Substitutions in an antibody against TusB

The antibody Fv studied here covers a patch of helix, strand and loop on sulfurtransferase complex subunit TusB from Candidatus Lokiarchaeota. All structures and outcomes are computed predictions, not measurements.

Target: MQEKKKIVYLYGFSHTNDAKFDILFEIIQEHSQLNIDMIIIFLHDGVIGTSKRTLTTEKLRNLLNLPISVYALIPDIKARGMDPKTLNDKVKGIGYDQLVDVLVESEKIVSWM

Starting design: VH: QVQLVQSGGGLVKPGGSLRLSCAASGFTFSRSRMSWIRQAPGKGLEWVSDITAIRGTTEYADFVKGRLTISRDNVKNSMYLHMNSLRVEDTAVYYCARHLQGYFVWGQGTLVTVSA VL: EIVMTQSPGTLSLSPGETATLSCRASQMDYPNAVAWYQQRRGQAPRLLIYGDYNRATDTPDRFRGSGSGTDFILTISRLEPEDFAVYYCQYDYNGISTFGQGTKLEIK

Numbering is sequential along each chain. Binder residues are marked heavy or light, and all others belong to the target. The template is the best design so far.

1. Q: Light Asn32 hydrogen-bonds to the backbone of Asp89 and Val91, and light Tyr53 grazes Asp89 and Lys90. Would light N32V + light Y53S be expected to raise or lower binding relative to the starting design?
A: Raise it, most likely, and this becomes the template. The pose shifts: light Ser53 has no steady contact, while light Val32, Asp29 and Pro31 form backbone hydrogen bonds with Lys92, Lys85 and Gly93, respectively. These bonds may explain the gain, though neither substitution is isolated.

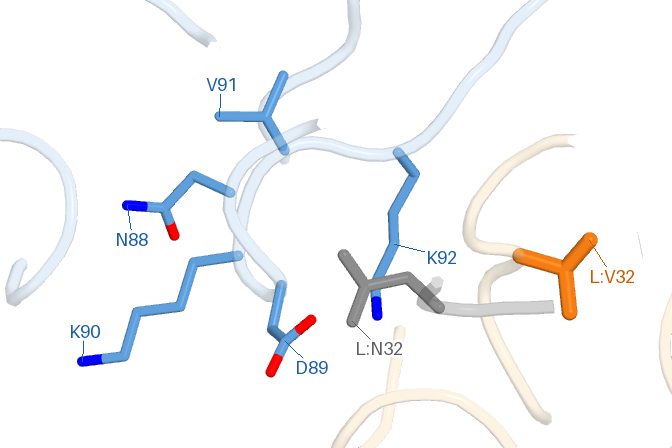
Light N32V near Asp89, Val91 and Lys92, with the old side chain gray, the new orange and target residues blue. Only one of the repeated predictions is pictured each time, with dashes for its possible hydrogen bonds; the description keeps to bonds found in a majority of the models.

2. Q: Heavy Arg31 rests against Val104. Compare heavy R31Y with the template: which is predicted to bind more tightly?
A: The template, by far. The variant has no reliable pose, perhaps because a rigid ring cannot replace a flexible, positive side chain beside this acidic helix.

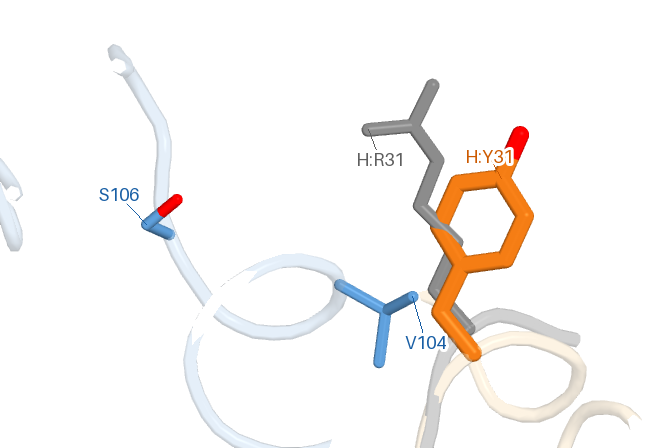
Heavy R31Y beside Val104 and Ser106.

3. Q: Heavy Arg31 meets Val104, heavy Tyr103 brushes Lys6 and Asp37, and light Thr57 skims Gln2 and Lys4. Should heavy R31Q + heavy Y103F + light T57N bind less or more avidly than the template?
A: Far less avidly, by prediction. No dependable pose emerges. Losing the arginine is a plausible cause, but the other substitutions may contribute.

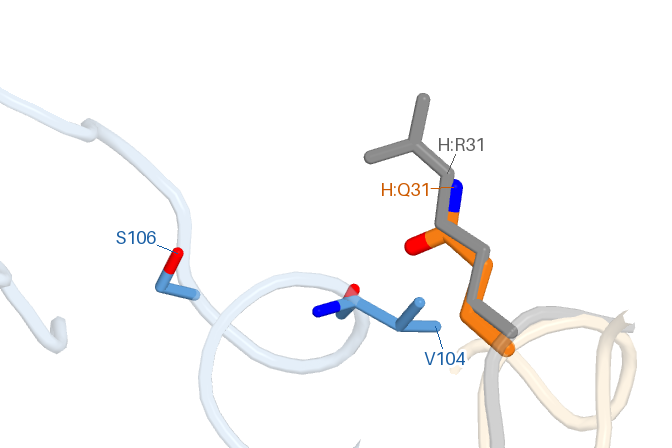
Heavy R31Q beside Val104 and Ser106.

4. Q: Heavy Arg31 contacts Val104, and light Asp29 pairs backbones with Lys85. Would heavy R31P + light D29P be expected to raise or lower binding?
A: Most likely lower it sharply. The pose is unresolved. Proline could distort either loop, although removal of the arginine is common to all three losses.

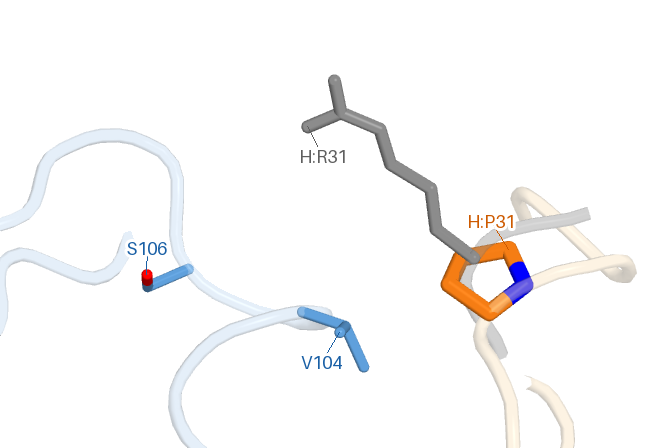
Heavy R31P beside Val104 and Ser106.

5. Q: Light Tyr30 lies against Ile74, Pro84 and Gly93. Which should bind more tightly, light Y30S or the template?
A: The template, by a wide predicted margin. The variant cannot be placed with confidence. Serine is probably too small to cover this nonpolar patch.

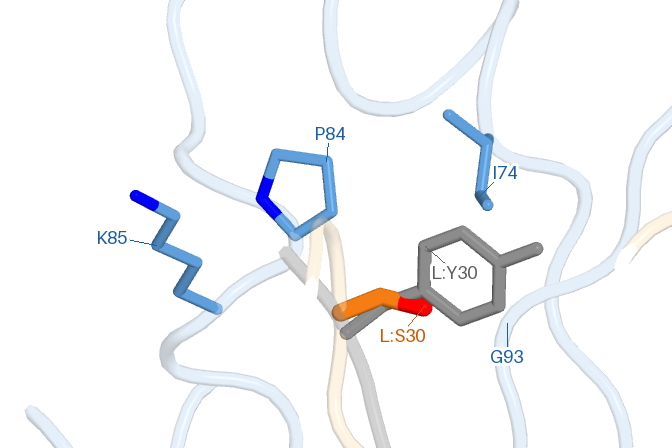
Light Y30S near Ile74, Pro84 and Gly93.

6. Q: Heavy Val105 just reaches Met1. Should heavy V105Y bind less or more avidly than the template?
A: About equally avidly, as modelled, so the template stays. The tyrosine leans on Met1, and heavy Leu100 gains Lys6 and Glu105, but the added packing brings no evident benefit.

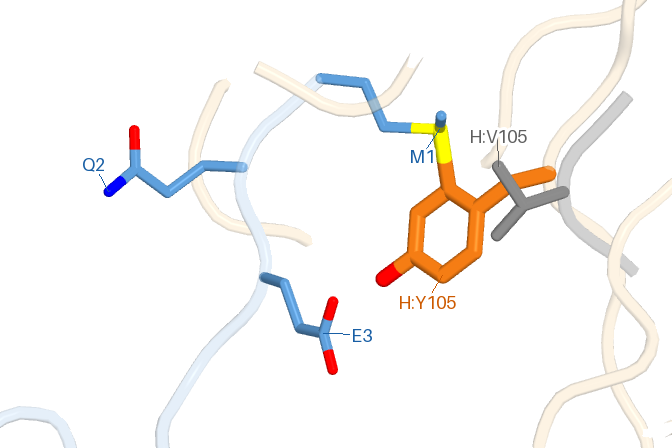
Heavy V105Y near Met1, Gln2 and Glu3.

7. Q: Heavy Ser32 grazes Glu105, heavy Arg98 forms a salt bridge with Glu3, and light Tyr30 covers the Ile74 patch. Would heavy S32T + heavy R98F + light Y30F be expected to raise or lower binding?
A: Lower it greatly, most likely. No trustworthy pose results. Removing the salt bridge is one suspect among three simultaneous changes.

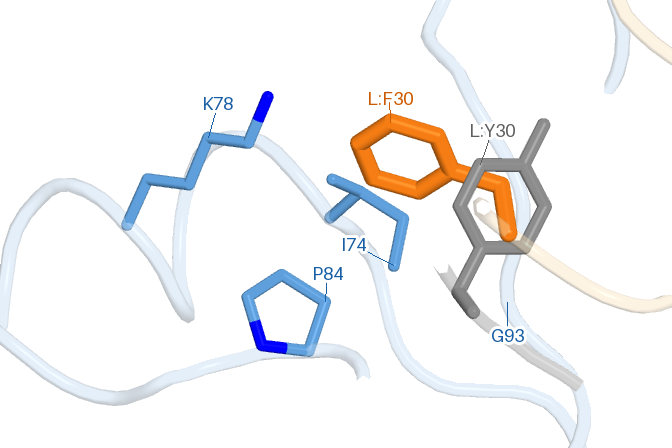
Light Y30F, laid onto the template's pose, near Ile74, Pro84 and Gly93.

8. Q: Heavy His99 brushes Glu105, and light Tyr93 has no steady partner. Compare heavy H99Y + light Y93D with the template: which is predicted to bind more tightly?
A: The template, by far. Heavy Tyr99 only skims Gln98, Asp101 and Glu105, light Asp93 stays unengaged, and light Tyr50 loses a hydrogen bond to Asp37. These changes hardly explain so large a drop.

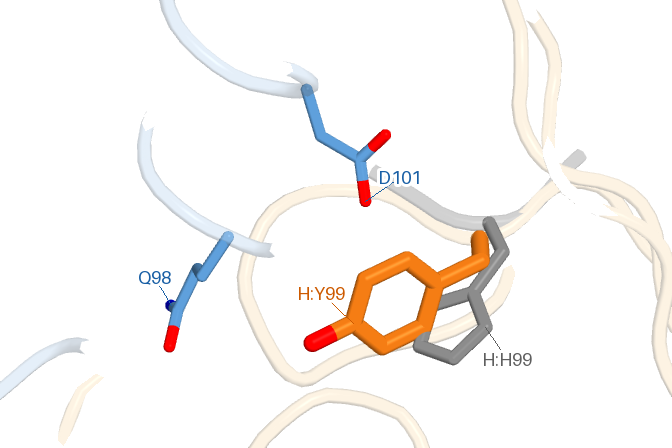
Heavy H99Y beside Gln98 and Asp101.

9. Q: Heavy Ile54 rests on Val104, light Tyr30 covers the Ile74 patch, and light Thr57 grazes Gln2 and Lys4. Should heavy I54F + light Y30F + light T57H bind less or more avidly than the template?
A: About equally, by prediction, so nothing is kept. Heavy Phe54 meets Val100 and light His57 meets Met1, while hydrogen bonds to Lys92 and Asp37 disappear. Light Phe30 retains tyrosine's contacts, suggesting that the ring suffices and that trial 7 suffered from its heavy-chain substitutions.

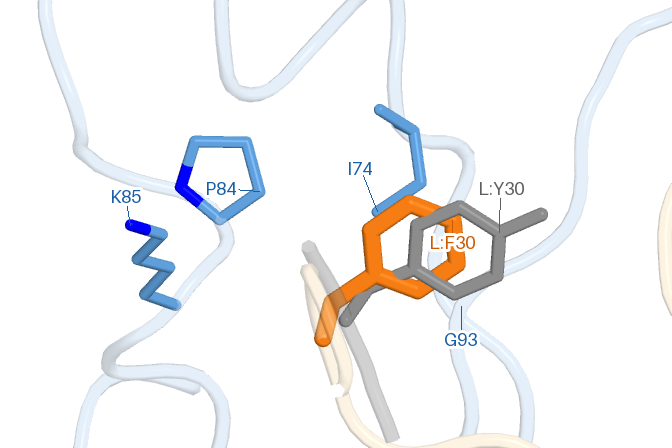
Light Y30F near Ile74, Pro84 and Gly93.

10. Q: Heavy Gln101 sits against Tyr71, Gln98 and Val102. Would heavy Q101V be expected to raise or lower binding?
A: Raise it, most likely, giving a new template. Valine keeps these neighbours and may better suit their largely nonpolar surface. Glu105 also gains a hydrogen bond from heavy Ser32 and a salt bridge from heavy Arg98, although that arginine nears the like-charged Lys6 and light Val32 loses its bond to Lys92.

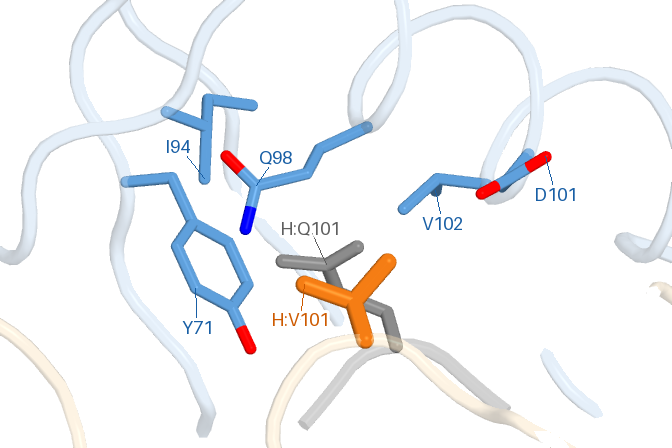
Heavy Q101V among Tyr71, Gln98 and Val102.

11. Q: Light Tyr50, in the framework, lightly touches Asp37 and Ser69. Which is predicted to bind more tightly, light Y50W or the template?
A: Neither; they look equivalent, and the template stays. Tryptophan merely brushes Pro67 and Ser69, so its extra surface probably goes unused.

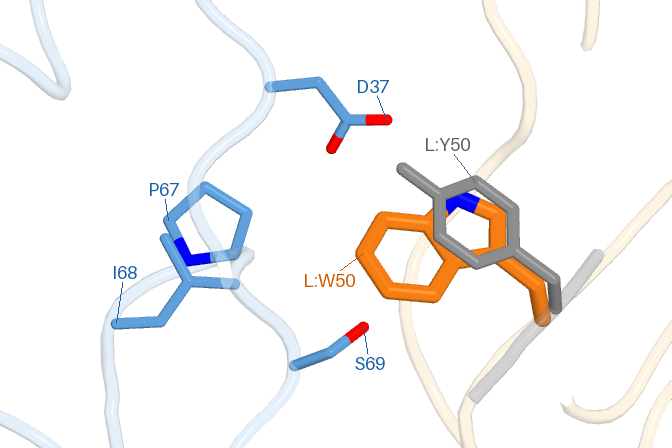
Light Y50W near Asp37, Pro67 and Ser69.

12. Q: Heavy Arg33 forms a salt bridge with Asp101. Should heavy R33Y bind less or more avidly than the template?
A: Far less avidly, as computed. No reliable pose remains, probably because neutral tyrosine cannot supply the charge pairing.

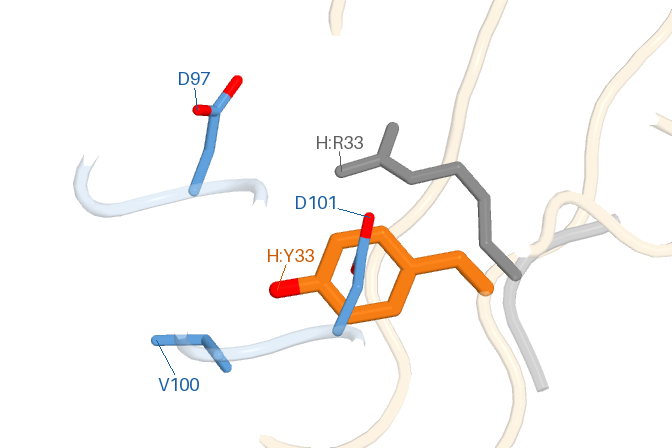
Heavy R33Y near Asp97, Val100 and Asp101.

13. Q: Light Tyr30 spans Ile74, Pro84 and Gly93. Would light Y30R be expected to raise or lower binding?
A: Most likely lower it steeply. Arginine keeps only Ile74, and light Asp29 loses its backbone bond to Lys85. Taken with serine and phenylalanine, this suggests that the patch needs an aromatic ring.

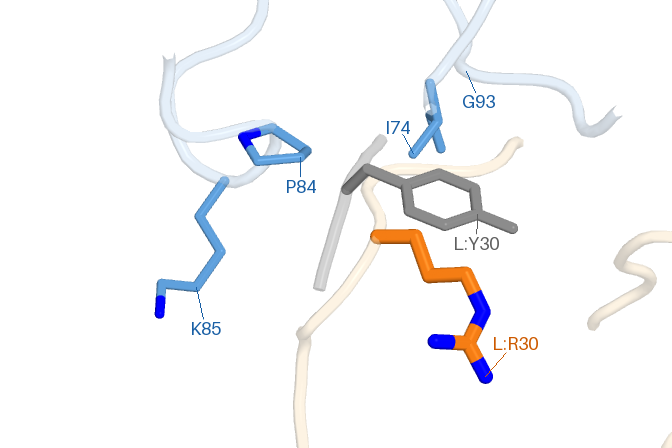
Light Y30R near Ile74, Pro84, Lys85 and Gly93.

14. Q: Light Val32 now only grazes Lys92, and light Tyr93 and light Asn94 lack steady contacts. Compare light V32N + light Y93D + light N94D with the template: which is predicted to bind more tightly?
A: The variant, which becomes the template. In a shifted pose, the restored light Asn32 hydrogen-bonds to the backbone of Asn88 and Val91, and light Asp94 to that of Gly95, Asp97 and Gln98. Light Asp93 remains free, and heavy Val101 leaves Gln98 and Val102. Aspartate suits the exposed amides at a helix's start, which may outweigh repulsion from Asp97, but no substitution can take sole credit.

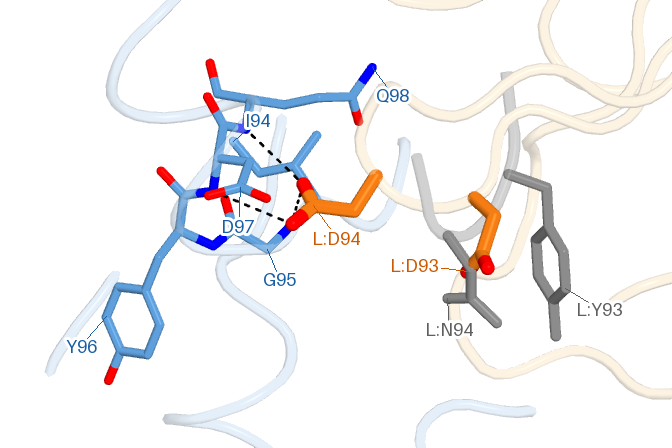
Light N94D and light Y93D beside the stretch from Ile94 to Gln98.

15. Q: Neither heavy Thr57 nor light Ile96 steadily contacts the target. Should heavy T57E + light I96L bind less or more avidly than the template?
A: About equally, by prediction, and the template stands. Neither new side chain engages the target, which probably explains the tie.

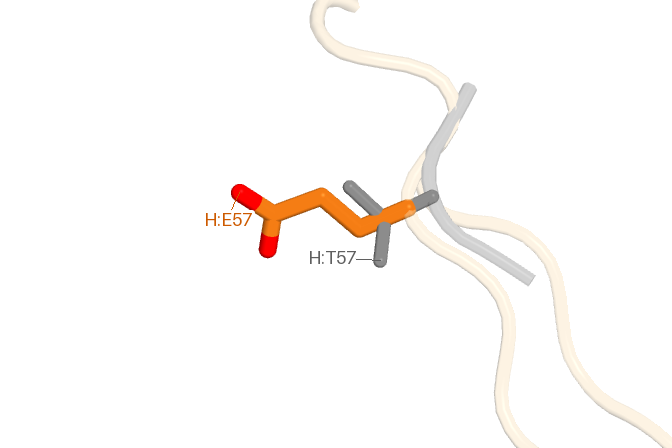
Heavy T57E, with no target residue close enough to draw.

16. Q: Heavy Ala53 skims Val104, while light Pro31 nestles among Ile74, Pro84, Leu87 and Gly93, pairing backbones with the last. Would heavy A53W + light P31K be expected to raise or lower binding?
A: Lower it, most likely. Heavy Trp53 meets Val100 and Val104 and hydrogen-bonds to Asp101, but heavy Ile54 loses Val104. Light Lys31 keeps Leu87 and bridges to Asp89, yet approaches the positive Lys52. Losing proline's fit may outweigh the gains, though either substitution could be responsible.

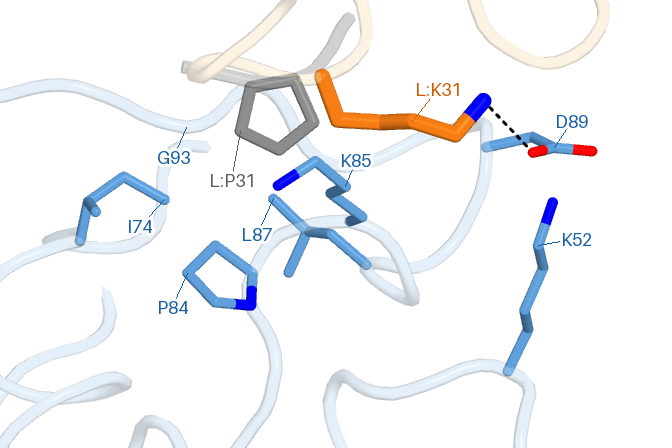
Light P31K near Lys52, Leu87, Asp89 and Gly93.

The best design is that of trial 14, predicted to bind far better than the start. It carries heavy Q101V + light Y53S + light Y93D + light N94D.

Final design: VH: QVQLVQSGGGLVKPGGSLRLSCAASGFTFSRSRMSWIRQAPGKGLEWVSDITAIRGTTEYADFVKGRLTISRDNVKNSMYLHMNSLRVEDTAVYYCARHLVGYFVWGQGTLVTVSA VL: EIVMTQSPGTLSLSPGETATLSCRASQMDYPNAVAWYQQRRGQAPRLLIYGDSNRATDTPDRFRGSGSGTDFILTISRLEPEDFAVYYCQYDDDGISTFGQGTKLEIK

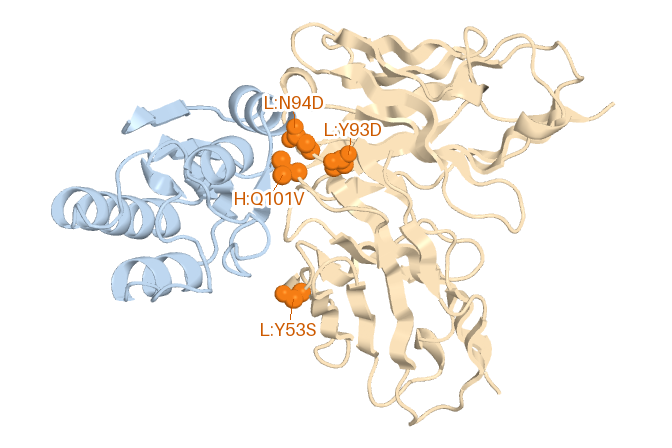
The final complex, with the target pale blue, the binder pale orange and side chains that differ from the start as orange spheres.

Against this target, the predictions favor heavy-chain arginines facing acidic residues: heavy Arg31 at Glu107, heavy Arg33 at Asp101 and, less directly tested, heavy Arg98 at Glu3 and Glu105. They also favor a compact nonpolar side chain at heavy 101 beside Tyr71, and an aromatic ring at light 30 against Ile74 and Gly93. On evidence from combined substitutions only, they favor keeping light Pro31 in its nonpolar niche and letting light Asn32 and light Asp94 hydrogen-bond to the target's backbone. They argue against removing those arginines or putting a small or charged residue at light 30, and they show little return from larger rings at the rim of the interface.